The target is a probable beta-hydroxyacyl-ACP dehydratase from Planctomycetota.

Target sequence: MTIAPKMAFDTGMNTPNDSTETRQLGPKDIEAKIPHRAPMLLLDEVVEITENTLHARKTFSADEFFVQGHFPDYPLVPGVIQCECCLQAGAILLSEHTPAVGEFVPVATRMDSVKFKNMVRPGDTVDIHVTLKEQLSNAFFLSGKMLLNGKVTTRLEFACSITQTQPTGSSDSDATS

Starting minibinder sequence: GPSIEVELERVDPRRYVMRLRLRGPDPLTRRFLALLILDAYFPEQPPDGTVNIDFFPDGIVDIRVRQ

The two are predicted to dock like this:
């Protein structure tokens, strides 16, 4: 019944309240909070975390797997990858409100009002903002957006449920897929 | 074994309803597959377009697209 309130941040100083210090989490710190790993771990850093908000950052390179062939002579970051960045940012924020990652997995149950407003290309640096708006039991409701130079490129509302990994399958049916 | 079934219906000139039936090992994989399939069918969205997605536990994904 004990909720693990927050995972330790690898800030190096233990006292992030100094107004001159950065509040960044790098890829290793992010890996401590969510199960994603390269190449599926998309975020470069977390710039700031509050109780209900998270600001992350990503610079897309030409070497990203999702721009190889998407498209030849016209590389673009797919809108769905922009959504995934928001979902990963949401998962990091939810790790501050849930038990350790190893036993519980935040699962998206809905994405609402997804809008793809502006293109993102290799070389662009984007800011990802997510807000936890409401929690009802084990369901969490968030908003997310990605910005490039102050303009929204993708925005959405989304909902996640936190569930324990399911080791007991439906062995009674003997049907496996 | 694993399977992907896609149903796509054009409701009017700008609106589509898509249903996916995904048989995969876990919800994160199914989410990612659904997003990739969406991108394959609708790779470019106009600025005023909208997408809504529902992920159901049995591997059903309902997607509504307005272009």
């Amino acid at each position: 019944m004990t909720i693990a309130p927050k995972m330790a941040f690898d800030t190096g100083m233990n006292t992030p309240n100094d107004s001159t210090e950065t509040r960044q989490l790098g890829p290793k710190d992010i890996e401590a909070k969510i199960p994603h790993r390269a190449p599926m771990l998309l975020l470069d850093e977390v710039v700031e975390i509050t109780e209900n908000t998270l600001h992350a950052r990503k610079t897309f390179s030409a070497d990203e797997f999702f721009v190889q062939g998407h498209f030849p002579d016209y590389p673009l970051v797919p809108g769905v990858i922009q959504c995934e960045c928001c979902l990963q940012a949401g998962a990091i924020l939810l790790s501050e409100h849930t038990p350790a990652v190893g036993e519980f997995v935040p699962v998206a149950t809905r994405m609402d009002s997804v809008k793809f407003k502006n293109m993102v290309r290799p070389g662009d640096t984007v800011d990802i903002h997510v807000t936890l708006k409401e929690q009802l039991s084990n369901a969490f409701f968030l908003s997310g957006k990605m910005l490039l130079n102050g303009k929204v490129t993708t925005r959405l509302e989304f909902a996640c449920s936190i569930t324990q990994t399911q080791p007991t399958g439906s062995s009674d049916s003997d049907a496996t897929s | 074994g694993p399977s992907i079934e896609v149903e796509l219906e054009r409701v009017d000139p700008r609106r589509y309803v898509m249903r996916l039936r995904l048989r995969g090992p876990d919800p994160l994989t199914r989410r990612f597959l659904a997003l990739l399939i969406l991108d394959a069918y609708f790779p470019e969205q106009p600025p005023d377009g909208t997408v809504n997605i529902d992920f159901f536990p049995d591997g059903i994904v309902d997607i509504r697209v307005r272009q």

All structures and effects on binding described here come from computational prediction, and none has been measured.

L28E+D39E is predicted to leave the binder about as potent at binding the target as the starting design. Both positions are on the binder's helix. L28 rests against target V105, whereas E28 hydrogen-bonds to target H36 and brings its negative charge close to target E84. At binder position 39, the longer glutamate keeps the contact with target V80 but loses the hydrogen bond to target H70. Binder V51 also gains a backbone hydrogen bond with target S113. These gains and losses may roughly cancel, and the starting design remains the current lead.

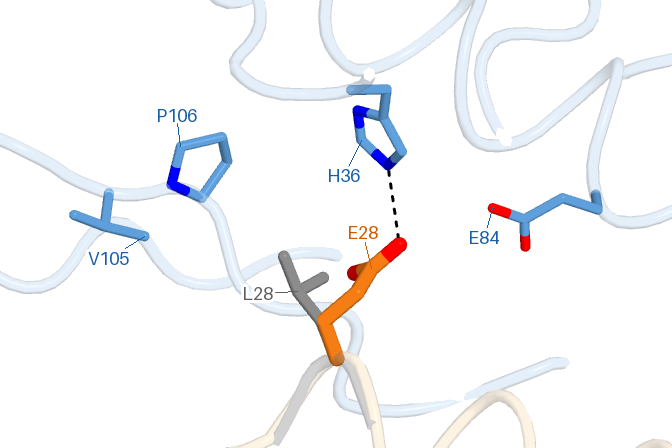
L28E is shown near target H36, E84, V105 and P106, with the old side chain in gray, the new one in orange and the target's residues in blue. Dashes in these pictures mark polar contacts in a single prediction; the discussion ignores those that don't recur across predictions.

Flag on R23Y+R31W: possible large loss of predicted affinity. Binder R23, on the second strand, has no stable contact with the target, while R31, on the helix, forms a salt bridge with target E84 and lies against target L87. Tryptophan cannot make that salt bridge, and its rigid ring may fit poorly where a flexible chain sat. Neither new side chain can be placed reliably, so this explanation is tentative. Both mutations are dropped.

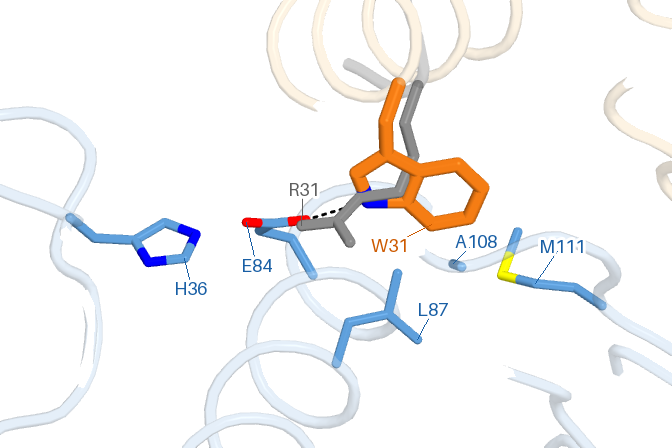
R31W is shown with target H36, E84, L87, A108 and M111.

The R31Q+P47V variant's modelled engagement with the target likely intensifies. Binder Q31 replaces the salt bridge to target E84 with a hydrogen bond, stays against target L87 and adds a hydrogen bond to the backbone of target A108. A neutral amide can both donate and accept hydrogen bonds, which may suit this partly nonpolar spot better than a long, charged arginine. Binder position 47, in a loop, only grazes the target around F116 with either side chain. The contacts point to Q31, although the two mutations are not tested separately. This design becomes the current lead.

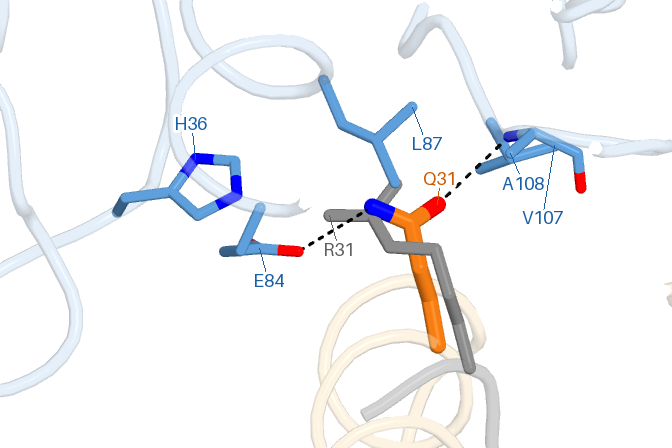
R31Q is shown with target H36, E84, L87, V107 and A108.

P25F+V47P may render the binder more potent than the current lead in predicted binding. Binder loop position 25 makes no lasting contact as either proline or phenylalanine, and the restored P47 skims target F116 and K117 just as valine does. Elsewhere, binder Q31 settles against target A108 and loses its hydrogen bond to target E84. These contacts do not explain the improvement. The design is carried forward, so the current lead is now the starting sequence with P25F+R31Q.

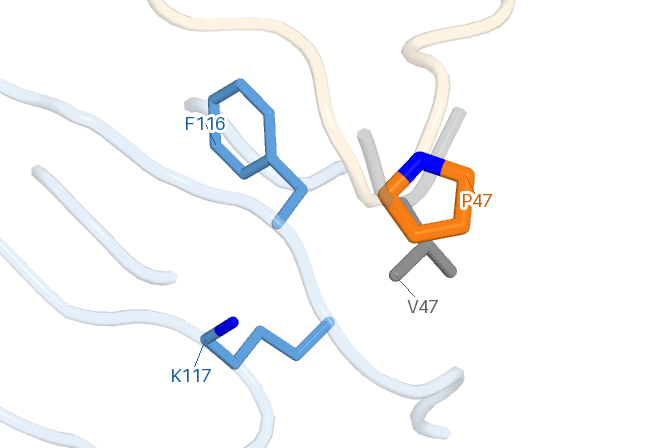
V47P is shown with target F116 and K117.

Flag on Q31T+F32Y: possible loss of computed affinity. The shorter T31 hardly reaches target L87 and A108 and lacks glutamine's hydrogen bond to the A108 backbone. Next along the binder's helix, F32 sits among target M40, F65, I81 and E84, whereas Y32 keeps only M40. Binder L28 also loses contact with target H36. Threonine's short reach and tyrosine's hydroxyl in a mostly hydrophobic pocket could each contribute, and neither mutation is kept.

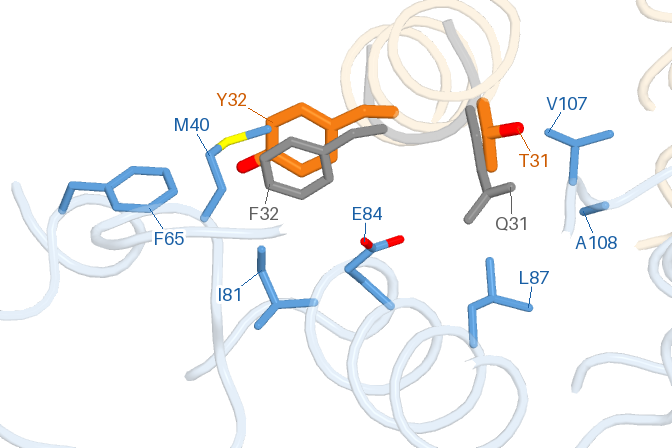
Q31T+F32Y is shown with target M40, F65, I81, E84, L87, V107 and A108.

The L35G+F55Y variant's predicted engagement with the target likely fades sharply. Binder L35 extends from the helix to target V80, E84 and M111, and glycine leaves only a faint contact with V80. On the binder's third strand, Y55 retains phenylalanine's contacts with target A108, T109 and M111 and its backbone hydrogen bond with T109, and also reaches target R110. Binder D39 gains contact with target P78, while binder V51 loses a backbone hydrogen bond with target S113. Glycine is the likelier cause, since it removes hydrophobic packing and tends to destabilize helices. The current lead is unchanged.

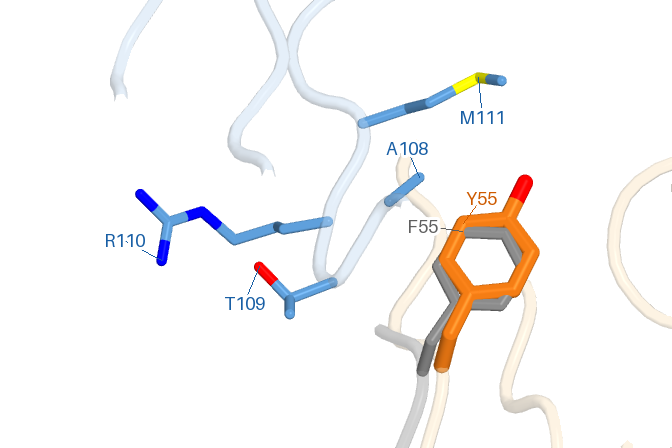
F55Y is shown with target A108, T109, R110 and M111.

L28N+F55L is expected to make the binder less potent than the current lead. Binder L28 covers target P35, H36, V105 and V107, a largely nonpolar patch that asparagine only brushes. Binder L55 keeps the backbone hydrogen bond with target T109 and the contacts with A108 and T109, but no longer reaches target M111. Binder Q31 trades its hydrogen bond to target A108 for one to E84, and binder L35 picks up target C83. Thinner packing at either mutated position could account for the decline, and the design is set aside.

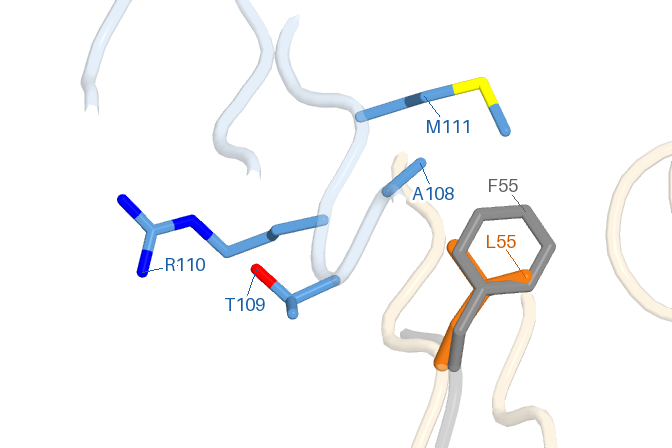
F55L is shown with target A108, T109, R110 and M111.

Flag on D26W+F32Y: possible drop in modelled affinity. Binder D26, in the loop before the helix, has no persistent partner, while tryptophan there reaches target P167. Binder Y32 holds on to target M40 and E84 but loses F65 and I81. Both designs containing F32Y lose these hydrophobic contacts and fare worse, which suggests that the pocket accommodates the hydroxyl poorly, though each carries another mutation. The current lead stays.

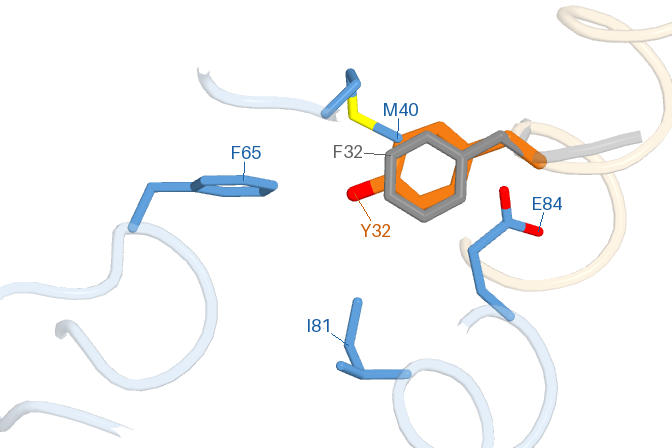
F32Y is shown with target M40, F65, I81 and E84.

The F32S+P47A variant's computed engagement with the target likely fades. Without the ring, binder position 32 loses target F65 and I81 and makes only glancing contact with M40 and E84. Binder A47 stays at the fringe of target F116 and K117, much like proline. The probable cost is a small, polar serine leaving a hydrophobic pocket unfilled. Neither mutation is carried forward.

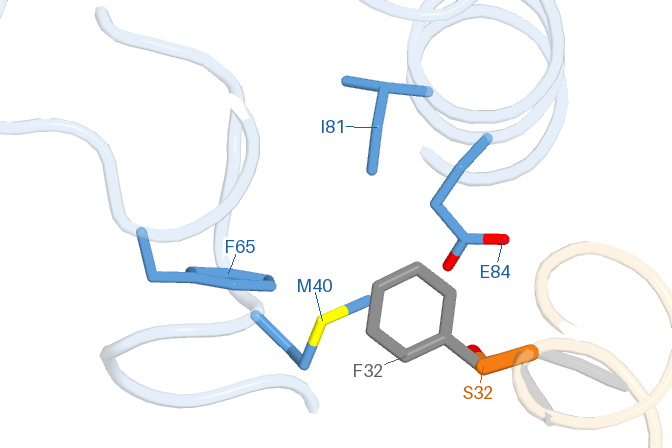
F32S is shown with target M40, F65, I81 and E84.

D39E+N52T may render the binder less potent than the current lead, according to the prediction. Binder E39 stays on target V80 and makes a hydrogen bond to target H70 that D39 lacks in the current lead. On the third strand, N52 hydrogen-bonds to the backbone of target S113, whereas T52 touches and hydrogen-bonds to target D112 instead. The contacts give no clear reason for the decline. D39E also appears in an earlier design with little net effect, so suspicion falls tentatively on N52T. Both mutations are dropped.

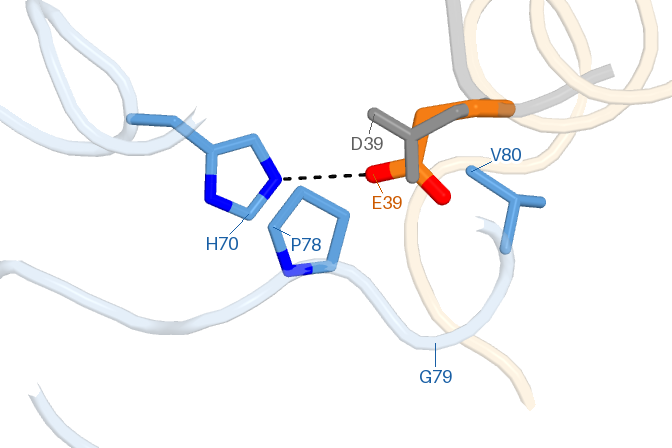
D39E is shown with target H70, P78, G79 and V80.

Flag on D39P+D54V: possible steep loss of predicted affinity. Binder P39 still meets target V80, and on the third strand V54 leans on target R110, which aspartate only grazes. Binder Q31 gains a hydrogen bond to target E84 but loses its packing against A108, and binder V51 gains contact with target V114 but loses its backbone hydrogen bond with S113. Proline lacks the backbone NH that a helix uses for hydrogen bonding, so these scattered shifts may reflect a distorted helix. A cost from D54V cannot be excluded, and the current lead stands.

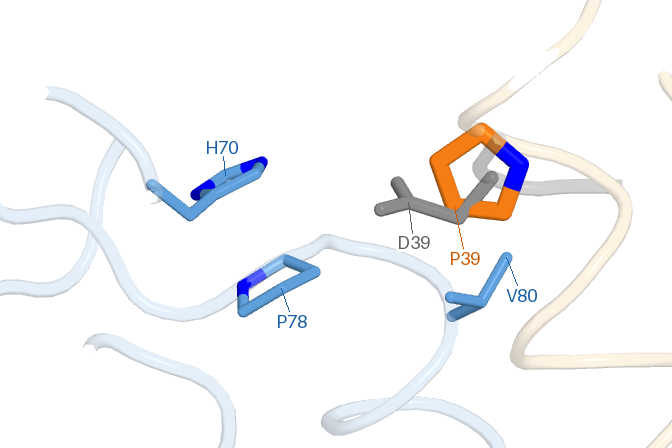
D39P is shown with target H70, P78 and V80.

The Q31M+L38F variant's modelled engagement with the target likely fades a great deal. Binder M31 touches target A108 but gives up both the hydrogen bond to its backbone and the contact with target L87. Further along the helix, position 38 lies against target V80 as either leucine or phenylalanine. Methionine is close to glutamine in size, which hints that the polar amide matters, although the bulkier F38 may also contribute. The design is not kept.

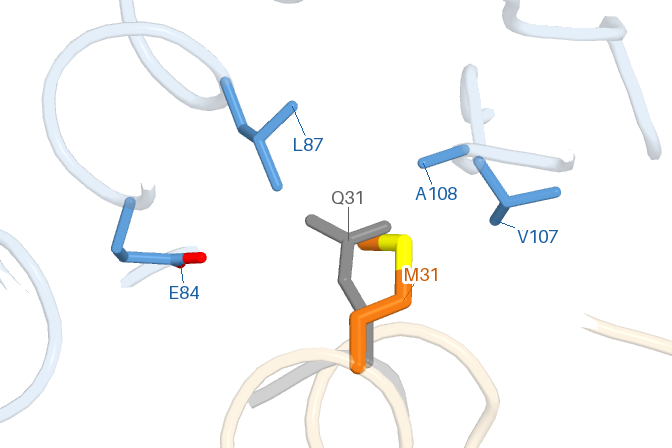
Q31M is shown with target E84, L87, V107 and A108.

F32M+D39N is predicted to leave the binder about as potent as the current lead. Binder M32 retains only target M40 among phenylalanine's partners, binder N39 stays on target V80, and binder Q31 loses its packing against target A108. Lost contacts alone therefore do not explain the outcomes at position 32. One reading is that a sizeable nonpolar side chain is tolerated there, while the hydroxyl-bearing tyrosine and serine are less welcome. The charge at position 39 also seems dispensable, unless the two mutations offset each other. The current lead is retained.

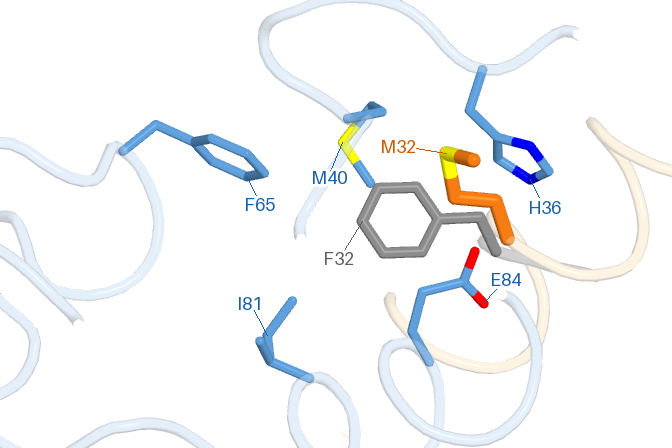
F32M is shown with target H36, M40, F65, I81 and E84.

Flag on Q31H+P47V: possible large loss of computed affinity. Like methionine, binder H31 rests on target A108 without the hydrogen bond to its backbone or the contact with target L87. Binder V47 loses proline's faint contact with target F116 and K117. Valine at position 47 is tolerated in an earlier lead, so histidine is the stronger suspect, perhaps because its ring cannot place a polar group where glutamine does. Neither mutation is kept.

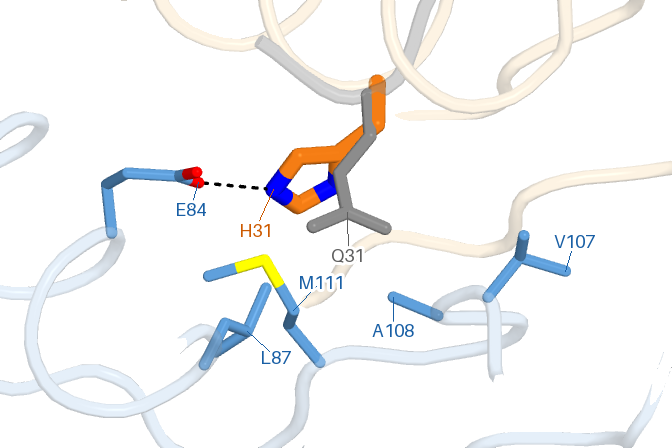
Q31H is shown with target E84, L87, V107, A108 and M111.

The P46G+G49T variant's predicted engagement with the target likely intensifies. Both mutations lie in the loop leading into the binder's third strand. G49 only skims target V114 and K115, whereas threonine supplies a side chain that sits against target F116. Binder position 46 remains in light contact with that same ring. On the binder's helix, Q31 regains its hydrogen bond to target E84, F32 adds target L42 and L36 meets target F65, while on the strand V51 loses its backbone hydrogen bonds with target S113 and V114. Moving the loop's flexible glycine may let the helix seat more closely, and the new threonine contact may help, but the two effects cannot be separated. This design becomes the current lead.

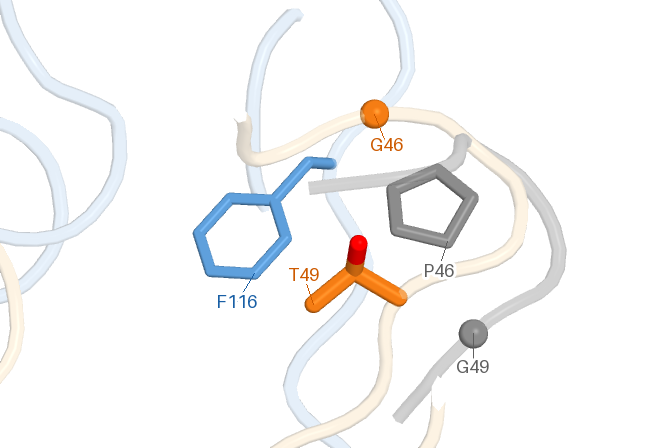
P46G+G49T is shown with target F116.

The best design overall is the starting sequence with P25F+R31Q+P46G+G49T. It is predicted to bind far better than the starting design, and its interface is modelled with confidence.

Final sequence: GPSIEVELERVDPRRYVMRLRLRGFDPLTRQFLALLILDAYFPEQGPDTTVNIDFFPDGIVDIRVRQ

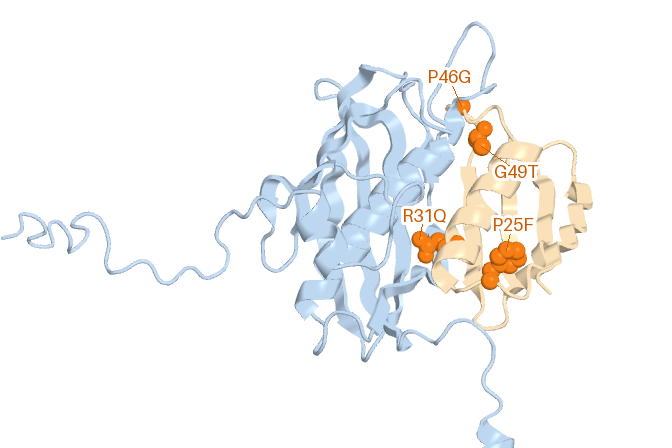
The whole final complex is shown with the target in pale blue, the binder in pale orange and the side chains that differ from the start as orange spheres.

The predictions favor a binder that lays a largely hydrophobic helix face on this target and pairs a strand alongside it. On the helix, binder P27 and L28 cover the patch around target V107, F32 fills the pocket lined by target M40, L42, F65 and I81, and L35 spans target V80, E84 and M111. Position 32 appears to want a large nonpolar side chain, with methionine a possible alternative, and position 35 is best left as leucine. Position 31 is the polar exception, where glutamine can hydrogen-bond to both target E84 and the A108 backbone while resting on L87. Binder D39, near target H70 and V80, seems more permissive of similar polar residues.

On the strand, binder I53 and F55 make backbone hydrogen bonds with target M111 and T109, respectively, and an aromatic ring at position 55 preserves the packing against M111. In the preceding loop, the favored combination is G46 with T49, which joins binder Q45 and V51 around target F116.

Because the mutations come in pairs, what to avoid is inferred. The predictions disfavor designs with tryptophan, histidine, methionine or threonine at binder position 31, tyrosine or serine at 32, or a helix breaker such as glycine at 35 or proline at 39. They also disfavor giving up the nonpolar contacts at positions 28 and 55 together.